# Side-chain swaps in a minibinder against a bifunctional deaminase-reductase domain protein

The target is a bifunctional deaminase-reductase domain protein.

Target sequence: MSFHAAVFIAVSLDGFIARPDGSIDWLTERGEQAGDTGYDEFMATVDTVVLGRNTYEKVLTFGFWPYDGKQVEVLSSTLPADTDERVIVHRTLDGLVETLNDRGAQRVYADGGRVVQTFLRAGLLNELTITTVPVLLGAGIPLFGELDRDIALTHNATRTLKAGFVQSDYSIPR

Starting binder: GETGLEVFQKLMRRMRAGESEEALEAFVEENRSVFSEKVKEKLLRLIRFYKENGGDNRMFTRAMYTELLDLIDKEDAERARQ

Folding the sequences together gives this model.
């Protein structure tokens, strides 16, 4: 039973993953200065990716499929089940979790702010790797959103990357 | 003509196929009519970053794709209304 769900994401110092209009210029104009964030190493450990509809649709515009070798699950109440042979579409979180367990998923990458928040509220996240960009945005789309109660984290490690980027690893007990 | 999205997708395929930085930059310049200067500059930065960092699955490469596709989509839509 149970998989290990992980998040790997960049955030402004004041807690946002994007501007209110969704733009990420603050990240892309600074990101090349960070050096190696360990993303390839992280992805090498992942066997399954969970996407929301918006992320899935963005990926379709890339002109290539970025998830070769991974199982891809899309959480969406609106996409048809037969949308894409490369993915499995799930209408509900419970259905997604059941499938992940039945398939023996081991390390699941929760990709995208909505999926992250959904997994967090359901008590499904095990691990966070948070790269803090040295910028204050003042407003934006928050990484975590509202919670019904505090969620305690265990800090595992912090490292300084280039250009003032700081990356921290946390476990969520459960 | 081709849309900015179609040119972007061709660029991505050529970049993934291992074409040189110089060839990719020339391709962007040859197609400058479908991109704003802002998008062109970001495409050149993407090419350099991809070549320097060895691939598609770097965190910031993915972020650059996302930003570029959003911009290109908006500009294609604006161009279509003219």
């Amino acid at each position: 039973m149970s998989f290990h769900a992980a998040v790997f994401i960049a955030v402004s110092l004041d807690g946002f993953i994007a501007r209110p209009d969704g733009s990420i210029d603050w990240l892309t104009e600074r990101g090349e200065q960070a050096g190696d964030t360990g993303y390839d190493e992280f992805m090498a450990t992942v066997d399954t990716v969970v996407l929301g509809r918006n992320t899935y649709e963005k990926v379709l515009t890339f002109g290539f499929w970025p998830y070769d070798g991974k199982q891809v699950e899309v959480l969406s109440s609106t996409l048809p089940a037969d949308t894409d042979e490369r993915v499995i579409v799930h209408r509900t979180l419970d259905g997604l979790v059941e499938t992940l367990n039945d398939r023996g998923a081991q390390r699941v990458y929760a990709d995208g702010g909505r999926v992250v928040q959904t997994f967090l509220r359901a008590g499904l996240l095990n691990e966070l790797t948070i790269t803090t960009v040295p910028v204050l945005l003042g407003a934006g789309i928050p990484l975590f959103g509202e919670l019904d109660r505090d969620i305690a984290l265990t800090h595992n490690a912090t490292r300084t990357l280039k250009a003032g980027f700081v990356q921290s690893d946390y476990s969520i007990p459960r | 003509g081709e849309t900015g999205l179609e040119v972007f997708q061709k660029l991505m395929r050529r970049m993934r196929a291992g074409e040189s930085e110089e060839a990719l930059e020339a391709f962007v310049e040859e197609n400058r009519s479908v991109f704003s200067e802002k998008v062109k500059e970001k495409l050149l930065r993407l090419i350099r970053f991809y070549k320097e960092n060895g691939g598609d699955n770097r965190m910031f490469t993915r972020a650059m794709y996302t930003e570029l596709l959003d911009l290109i989509d908006k500009e294609d839509a604006e161009r279509a209304r003219q």

Every structure and binding outcome described here is a computational prediction, not a measurement.

## Binder helix 1 and neighbouring positions

The first design, Phe8→Met in binder helix 1, is predicted to be neutral for binding. The phenylalanine only grazes target Thr61 and Phe62, and the methionine holds no lasting contact, so there is probably little to lose. The starting binder remains the reference, the best design so far and the basis for the next.

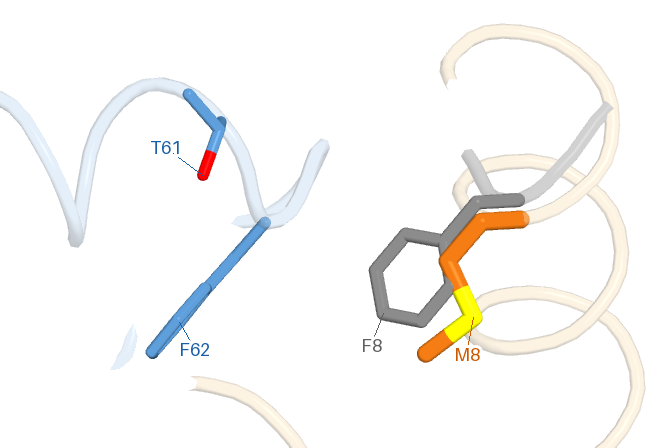
Binder Phe8→Met, with the old side chain in gray, the new one in orange, and target Thr61 and Phe62 in blue. Only one of the repeated predictions is pictured each time, with dashes for its possible hydrogen bonds; a bond that most other predictions lack is treated as absent in the text.

The design combining Gln9→Met (helix 1), Arg45→His (helix 3) and Tyr65→Leu (helix 4) is computed to be severely detrimental. In the reference, binder Gln9 hydrogen-bonds to the backbone of target Thr61. Binder Arg45 bonds to the backbone of target Thr28 and pairs with Glu32, while binder Tyr65 rests against target Phe62 and Phe64. The variant cannot be placed reliably on the target, so its contacts are unknown and no single swap can be blamed. All three are dropped.

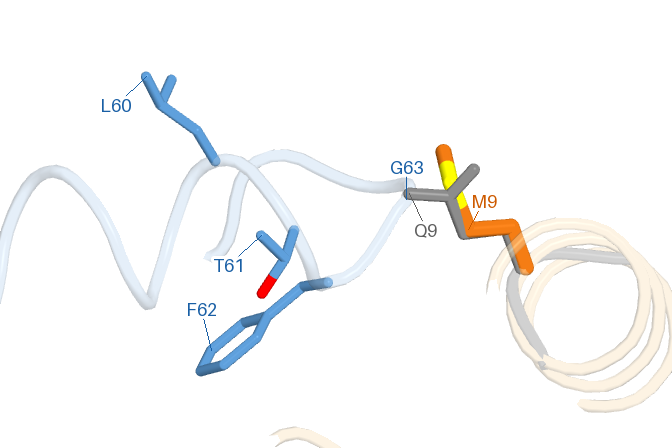
Binder Gln9→Met, with the variant laid onto the earlier design's pose beside target Leu60, Thr61, Phe62 and Gly63.

The modelled outcome of Met12→Thr in helix 1 is improved engagement of the target. Both side chains lie against target Phe64, but threonine adds a hydrogen bond to the backbone of target Phe62, and binder Arg13 gains one to the backbone of target Gly63. A short polar side chain seems to suit this accessible backbone, even though binder Glu52 now sits near the like charge of target Glu32. This design becomes the reference.

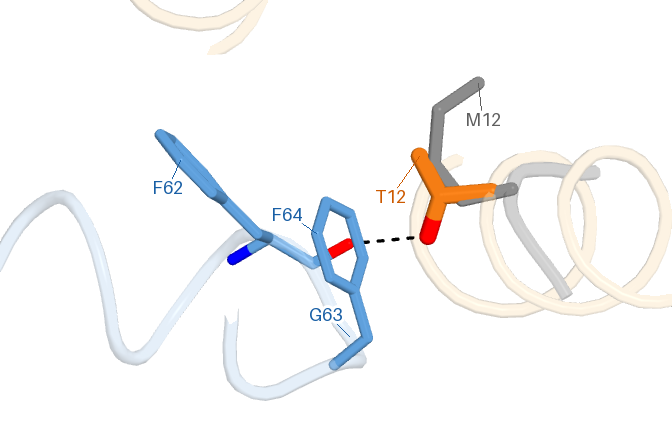
Binder Met12→Thr beside target Phe62, Gly63 and Phe64.

Under Arg16→Lys, a turn further along helix 1, predicted affinity hardly moves. Either long, positive side chain leans on target Phe64, which may explain the tolerance. Elsewhere, binder Arg13 loses its hydrogen bond, but the unfavorable approach of binder Glu52 to target Glu32 also disappears. Arginine is retained.

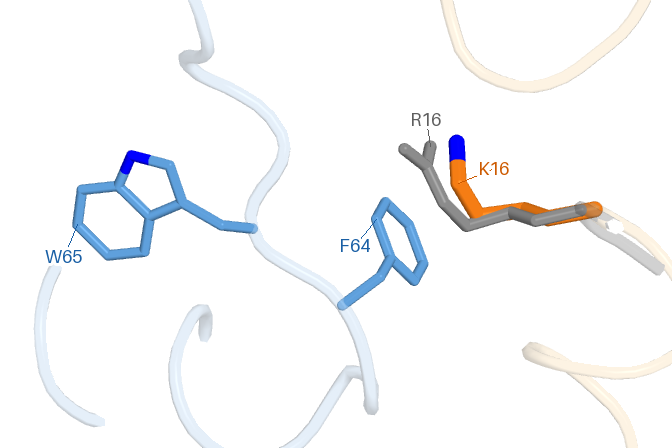
Binder Arg16→Lys beside target Phe64 and Trp65.

## Binder helices 3 and 4

With Lys42→Thr in helix 3, the binder is expected to hold the target far more loosely. Neither residue makes a persistent target contact. Binder Arg13 loses its hydrogen bond, but that happens harmlessly in the previous design, so the contacts do not explain the result. One possibility is that β-branched threonine, a poorer helix former, unsettles the binder itself. The swap is discarded.

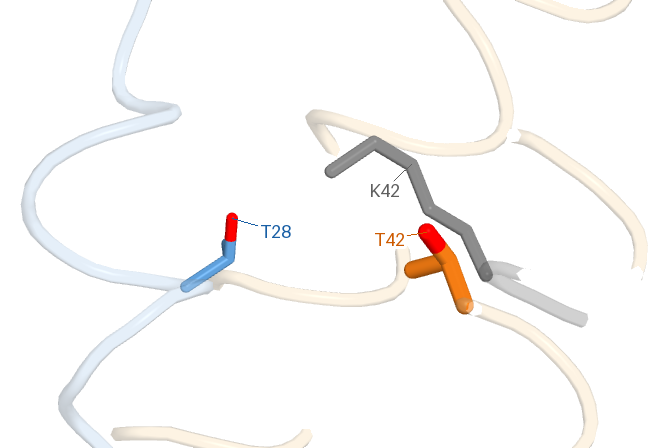
Binder Lys42→Thr, shown with target Thr28.

After Leu69→Ser in helix 4, the modelled interface is plausibly far more stable. Leucine presses against target Lys58, Thr61 and Phe62, and serine exchanges that packing for a hydrogen bond to Thr61. The large gain suggests that this spot on the target helix suits a small polar partner better than a bulky hydrophobic one. Ser69 joins Thr12 in the reference.

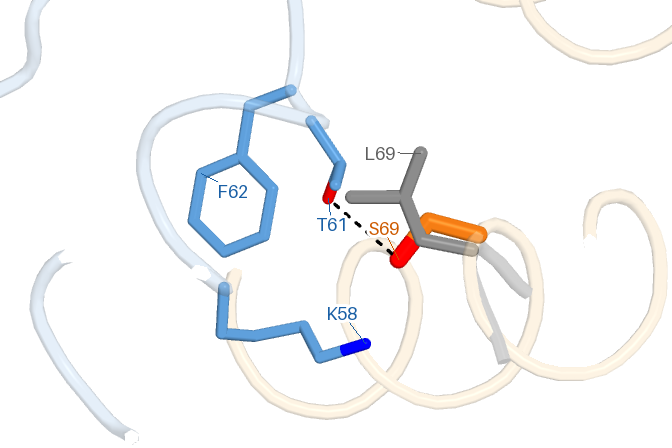
Binder Leu69→Ser beside target Lys58, Thr61 and Phe62.

Met59→Thr, near the start of helix 4, makes no real difference to predicted binding. Methionine reaches target Phe8, Thr37, Tyr39 and Thr131, whereas threonine only brushes target Gly35 and Thr37. The contacts do not explain why so much packing can be lost at no apparent cost. The reference keeps methionine.

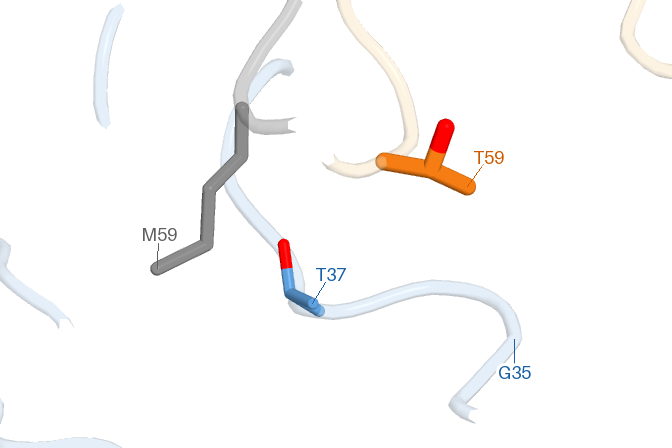
Binder Met59→Thr, with the old binder laid onto the new pose beside target Gly35 and Thr37.

The computed verdict on Ser69→Tyr is strongly detrimental. Tyrosine lies against target Lys58 and Thr61 but lacks serine's hydrogen bond. Helix 1 contacts also shift: binder Gln9 moves its backbone bond from target Thr61 to Leu60, and binder Thr12 packs against target Phe62 in place of Phe64. Together with the leucine result, this suggests that bulk at binder position 69 hinders close seating. Serine stays.

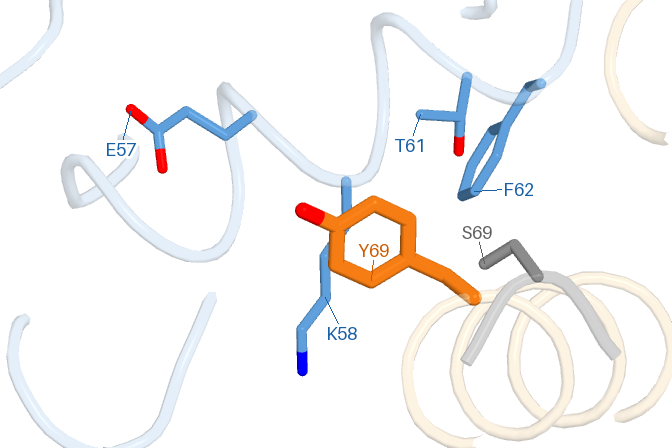
Binder Ser69→Tyr beside target Glu57, Lys58, Thr61 and Phe62.

For Arg45→Asp in helix 3, the predicted outcome is essentially unchanged engagement. Arginine forms a salt bridge with target Glu32, while the shorter, negative aspartate finds no stable partner. The bridge apparently contributes little, as is common for charge pairs that compete with water. The swap is not carried forward.

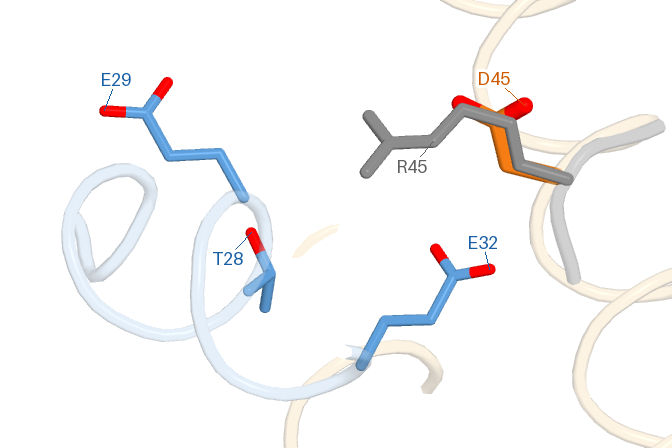
Binder Arg45→Asp, shown with target Thr28, Glu29 and Glu32.

## The middle of helix 4 and surrounding contacts

Under Thr66→Val, computed affinity stays level. The two side chains have nearly the same shape and both sit against target Ile24 and Lys58, with valine also touching target Phe62. Shape therefore seems to matter more here than the hydroxyl. The reference retains threonine.

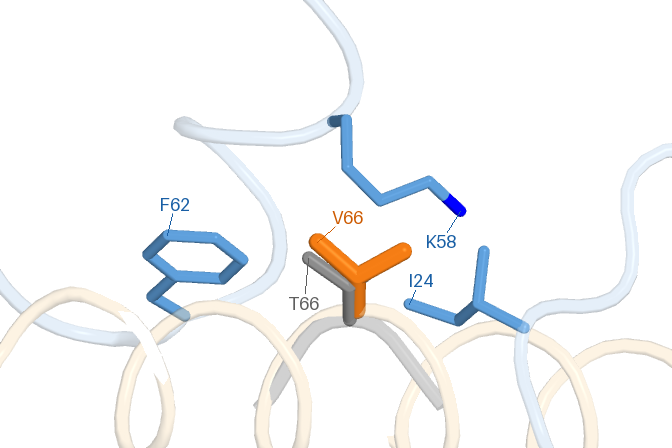
Binder Thr66→Val beside target Ile24, Lys58 and Phe62.

With Tyr65→Phe, the design is predicted to bind much like the reference. Either ring nestles against target Phe62 and Phe64, so the tyrosine hydroxyl appears dispensable on this hydrophobic patch. The reference is unchanged.

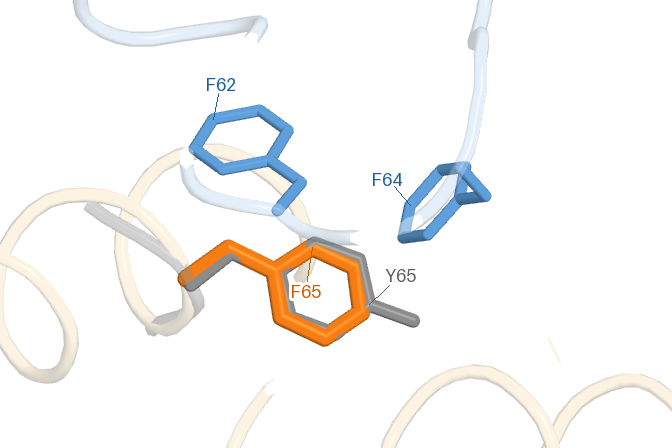
Binder Tyr65→Phe beside target Phe62 and Phe64.

After Thr12→Asn (helix 1), Asp56→Lys (the loop before helix 4) and Arg62→Trp (helix 4), the predicted interface is plausibly more stable. Asparagine preserves the bond to the backbone of target Phe62 and the contact with Phe64. Binder residue 56 only skims target Asp40 in either form, although lysine offers a complementary charge, and the backbone of binder Asn57 gains a hydrogen bond to that aspartate.

The largest change in contacts is at binder position 62. Arginine touches target Phe62, hydrogen-bonds to Tyr67 and pairs with Asp111. Tryptophan gives up those polar links and lies against target Val59, Phe62, Pro66 and Tyr67. A broad ring may suit this largely hydrophobic surface, but no design isolates its contribution. All three swaps enter the reference.

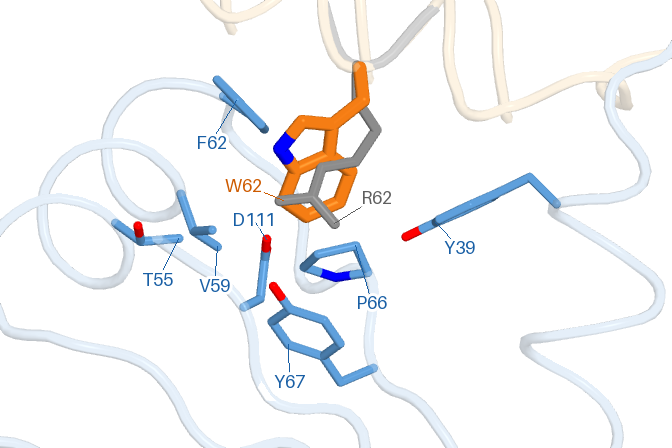
Binder Arg62→Trp among target Tyr39, Val59, Phe62, Pro66, Tyr67 and Asp111.

## Contacts along the target helices

Asp70→Ser in helix 4 is neutral for modelled binding. A salt bridge to target Lys58 becomes a hydrogen bond to the same residue, suggesting that a neutral polar partner serves about as well as a charged one. Aspartate is kept.

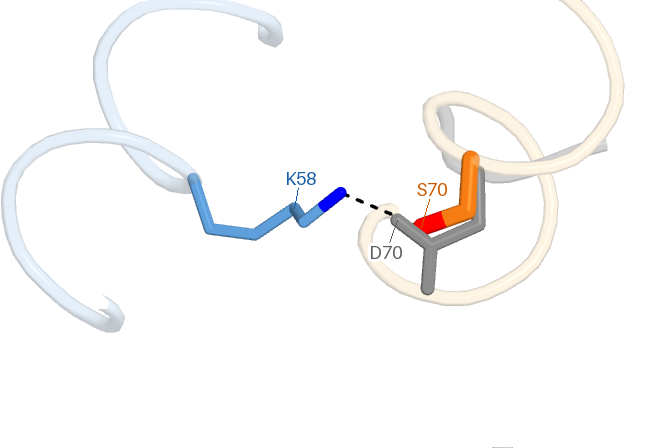
Binder Asp70→Ser beside target Lys58.

The design carrying Arg45→Leu in helix 3 with Phe60→Leu and Met64→Arg in helix 4 is computed to be detrimental. Binder Phe60 spans target Leu27, Gly31, Ala34, Thr37 and Phe165, whereas leucine reaches only Leu27 and Gly31. Binder position 45 loses its polar links to target Thr28 and Glu32, while the new Arg64 bonds to the backbone of Thr28, a residue that methionine scarcely meets. Since position 45 tolerates aspartate, the lost aromatic ring is a reasonable suspect, though the swaps are not tested separately. None is retained.

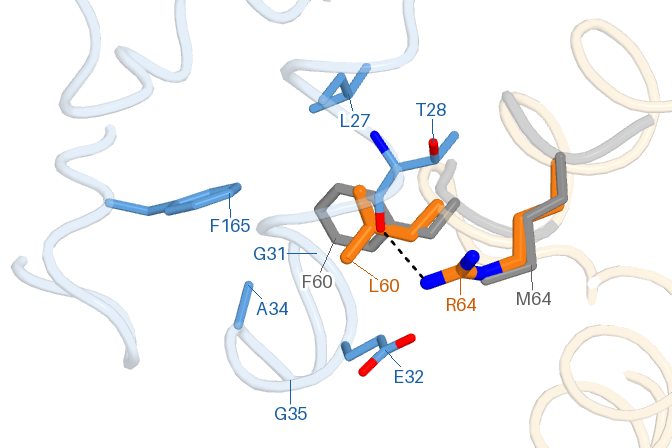
Binder Phe60→Leu and Met64→Arg, shown with target Leu27, Thr28, Gly31, Glu32, Ala34 and Phe165.

Tyr65→Leu, now on its own, produces no appreciable change in predicted engagement. Leucine covers target Phe62 and Phe64 as tyrosine does, while binder Trp62 trades target Val59 and Tyr67 for Tyr39 and Phe64. Hydrophobic bulk thus seems sufficient without a ring. The result also hints that the earlier loss with Gln9→Met and Arg45→His does not stem from this swap alone, although the reference has since changed. Tyrosine remains.

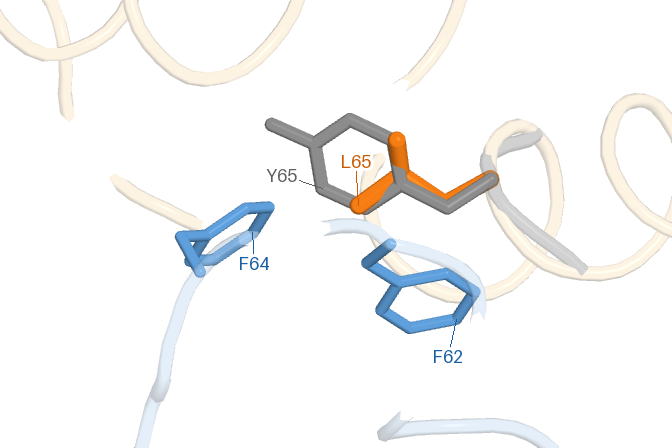
Binder Tyr65→Leu beside target Phe62 and Phe64.

Under Arg48→Lys in helix 3, expected affinity holds steady. Arginine forms a salt bridge with target Glu32, and lysine keeps the charge without a lasting contact. As at binder position 45, an individual bridge to this glutamate appears expendable. The swap is not adopted.

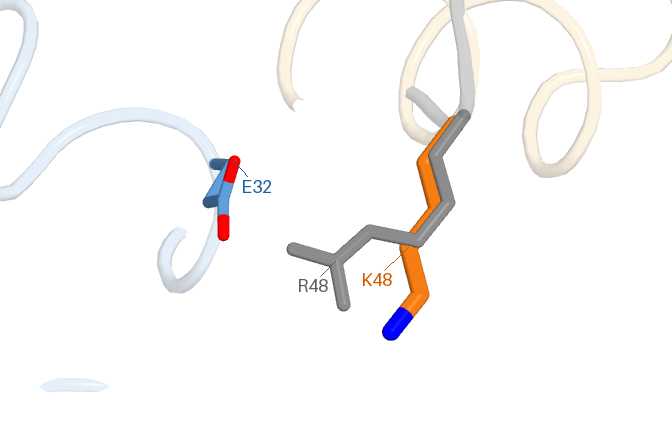
Binder Arg48→Lys, shown with target Glu32.

## The whole interface

The best design overall is the one formed by Thr12→Asn, Asp56→Lys and Arg62→Trp. It differs from the start by Met12→Asn, Asp56→Lys, Arg62→Trp and Leu69→Ser. It is predicted to bind far better than the starting binder, and its interface is modelled with confidence.

Final binder: GETGLEVFQKLNRRMRAGESEEALEAFVEENRSVFSEKVKEKLLRLIRFYKENGGKNRMFTWAMYTELSDLIDKEDAERARQ

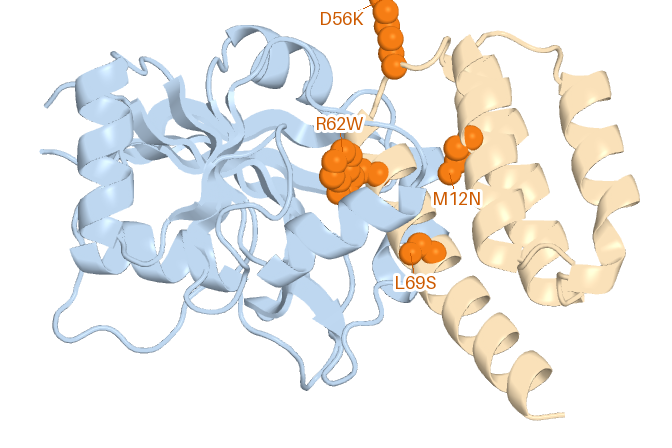
The final complex, with the target in pale blue, the binder in pale orange, and side chains that differ from the start as orange spheres.

The predictions favor a binder that meets the target's Thr61–Phe64 stretch with well-placed hydrogen bonds. The clearest preference is for a small polar serine at binder position 69, facing target Thr61. Threonine or asparagine at binder position 12 bonds to the adjoining target backbone, alongside binder Gln9 and Arg13.

Helix 4 supplies most of the hydrophobic packing. The favored design has large aromatic residues at binder positions 60 and 62, although the evidence for both comes from combined swaps. Binder position 65 accepts tyrosine, phenylalanine or leucine, and position 66 accepts threonine or valine. The individual swaps at binder positions 8, 16, 45, 48, 59 and 70 matter little, even where a salt bridge is lost.

The predictions argue against bulky residues at binder position 69, methionine at 12 and threonine at 42, despite that last position's lack of steady target contact. More tentatively, they discourage shrinking binder Phe60 or replacing binder Gln9 with a nonpolar side chain.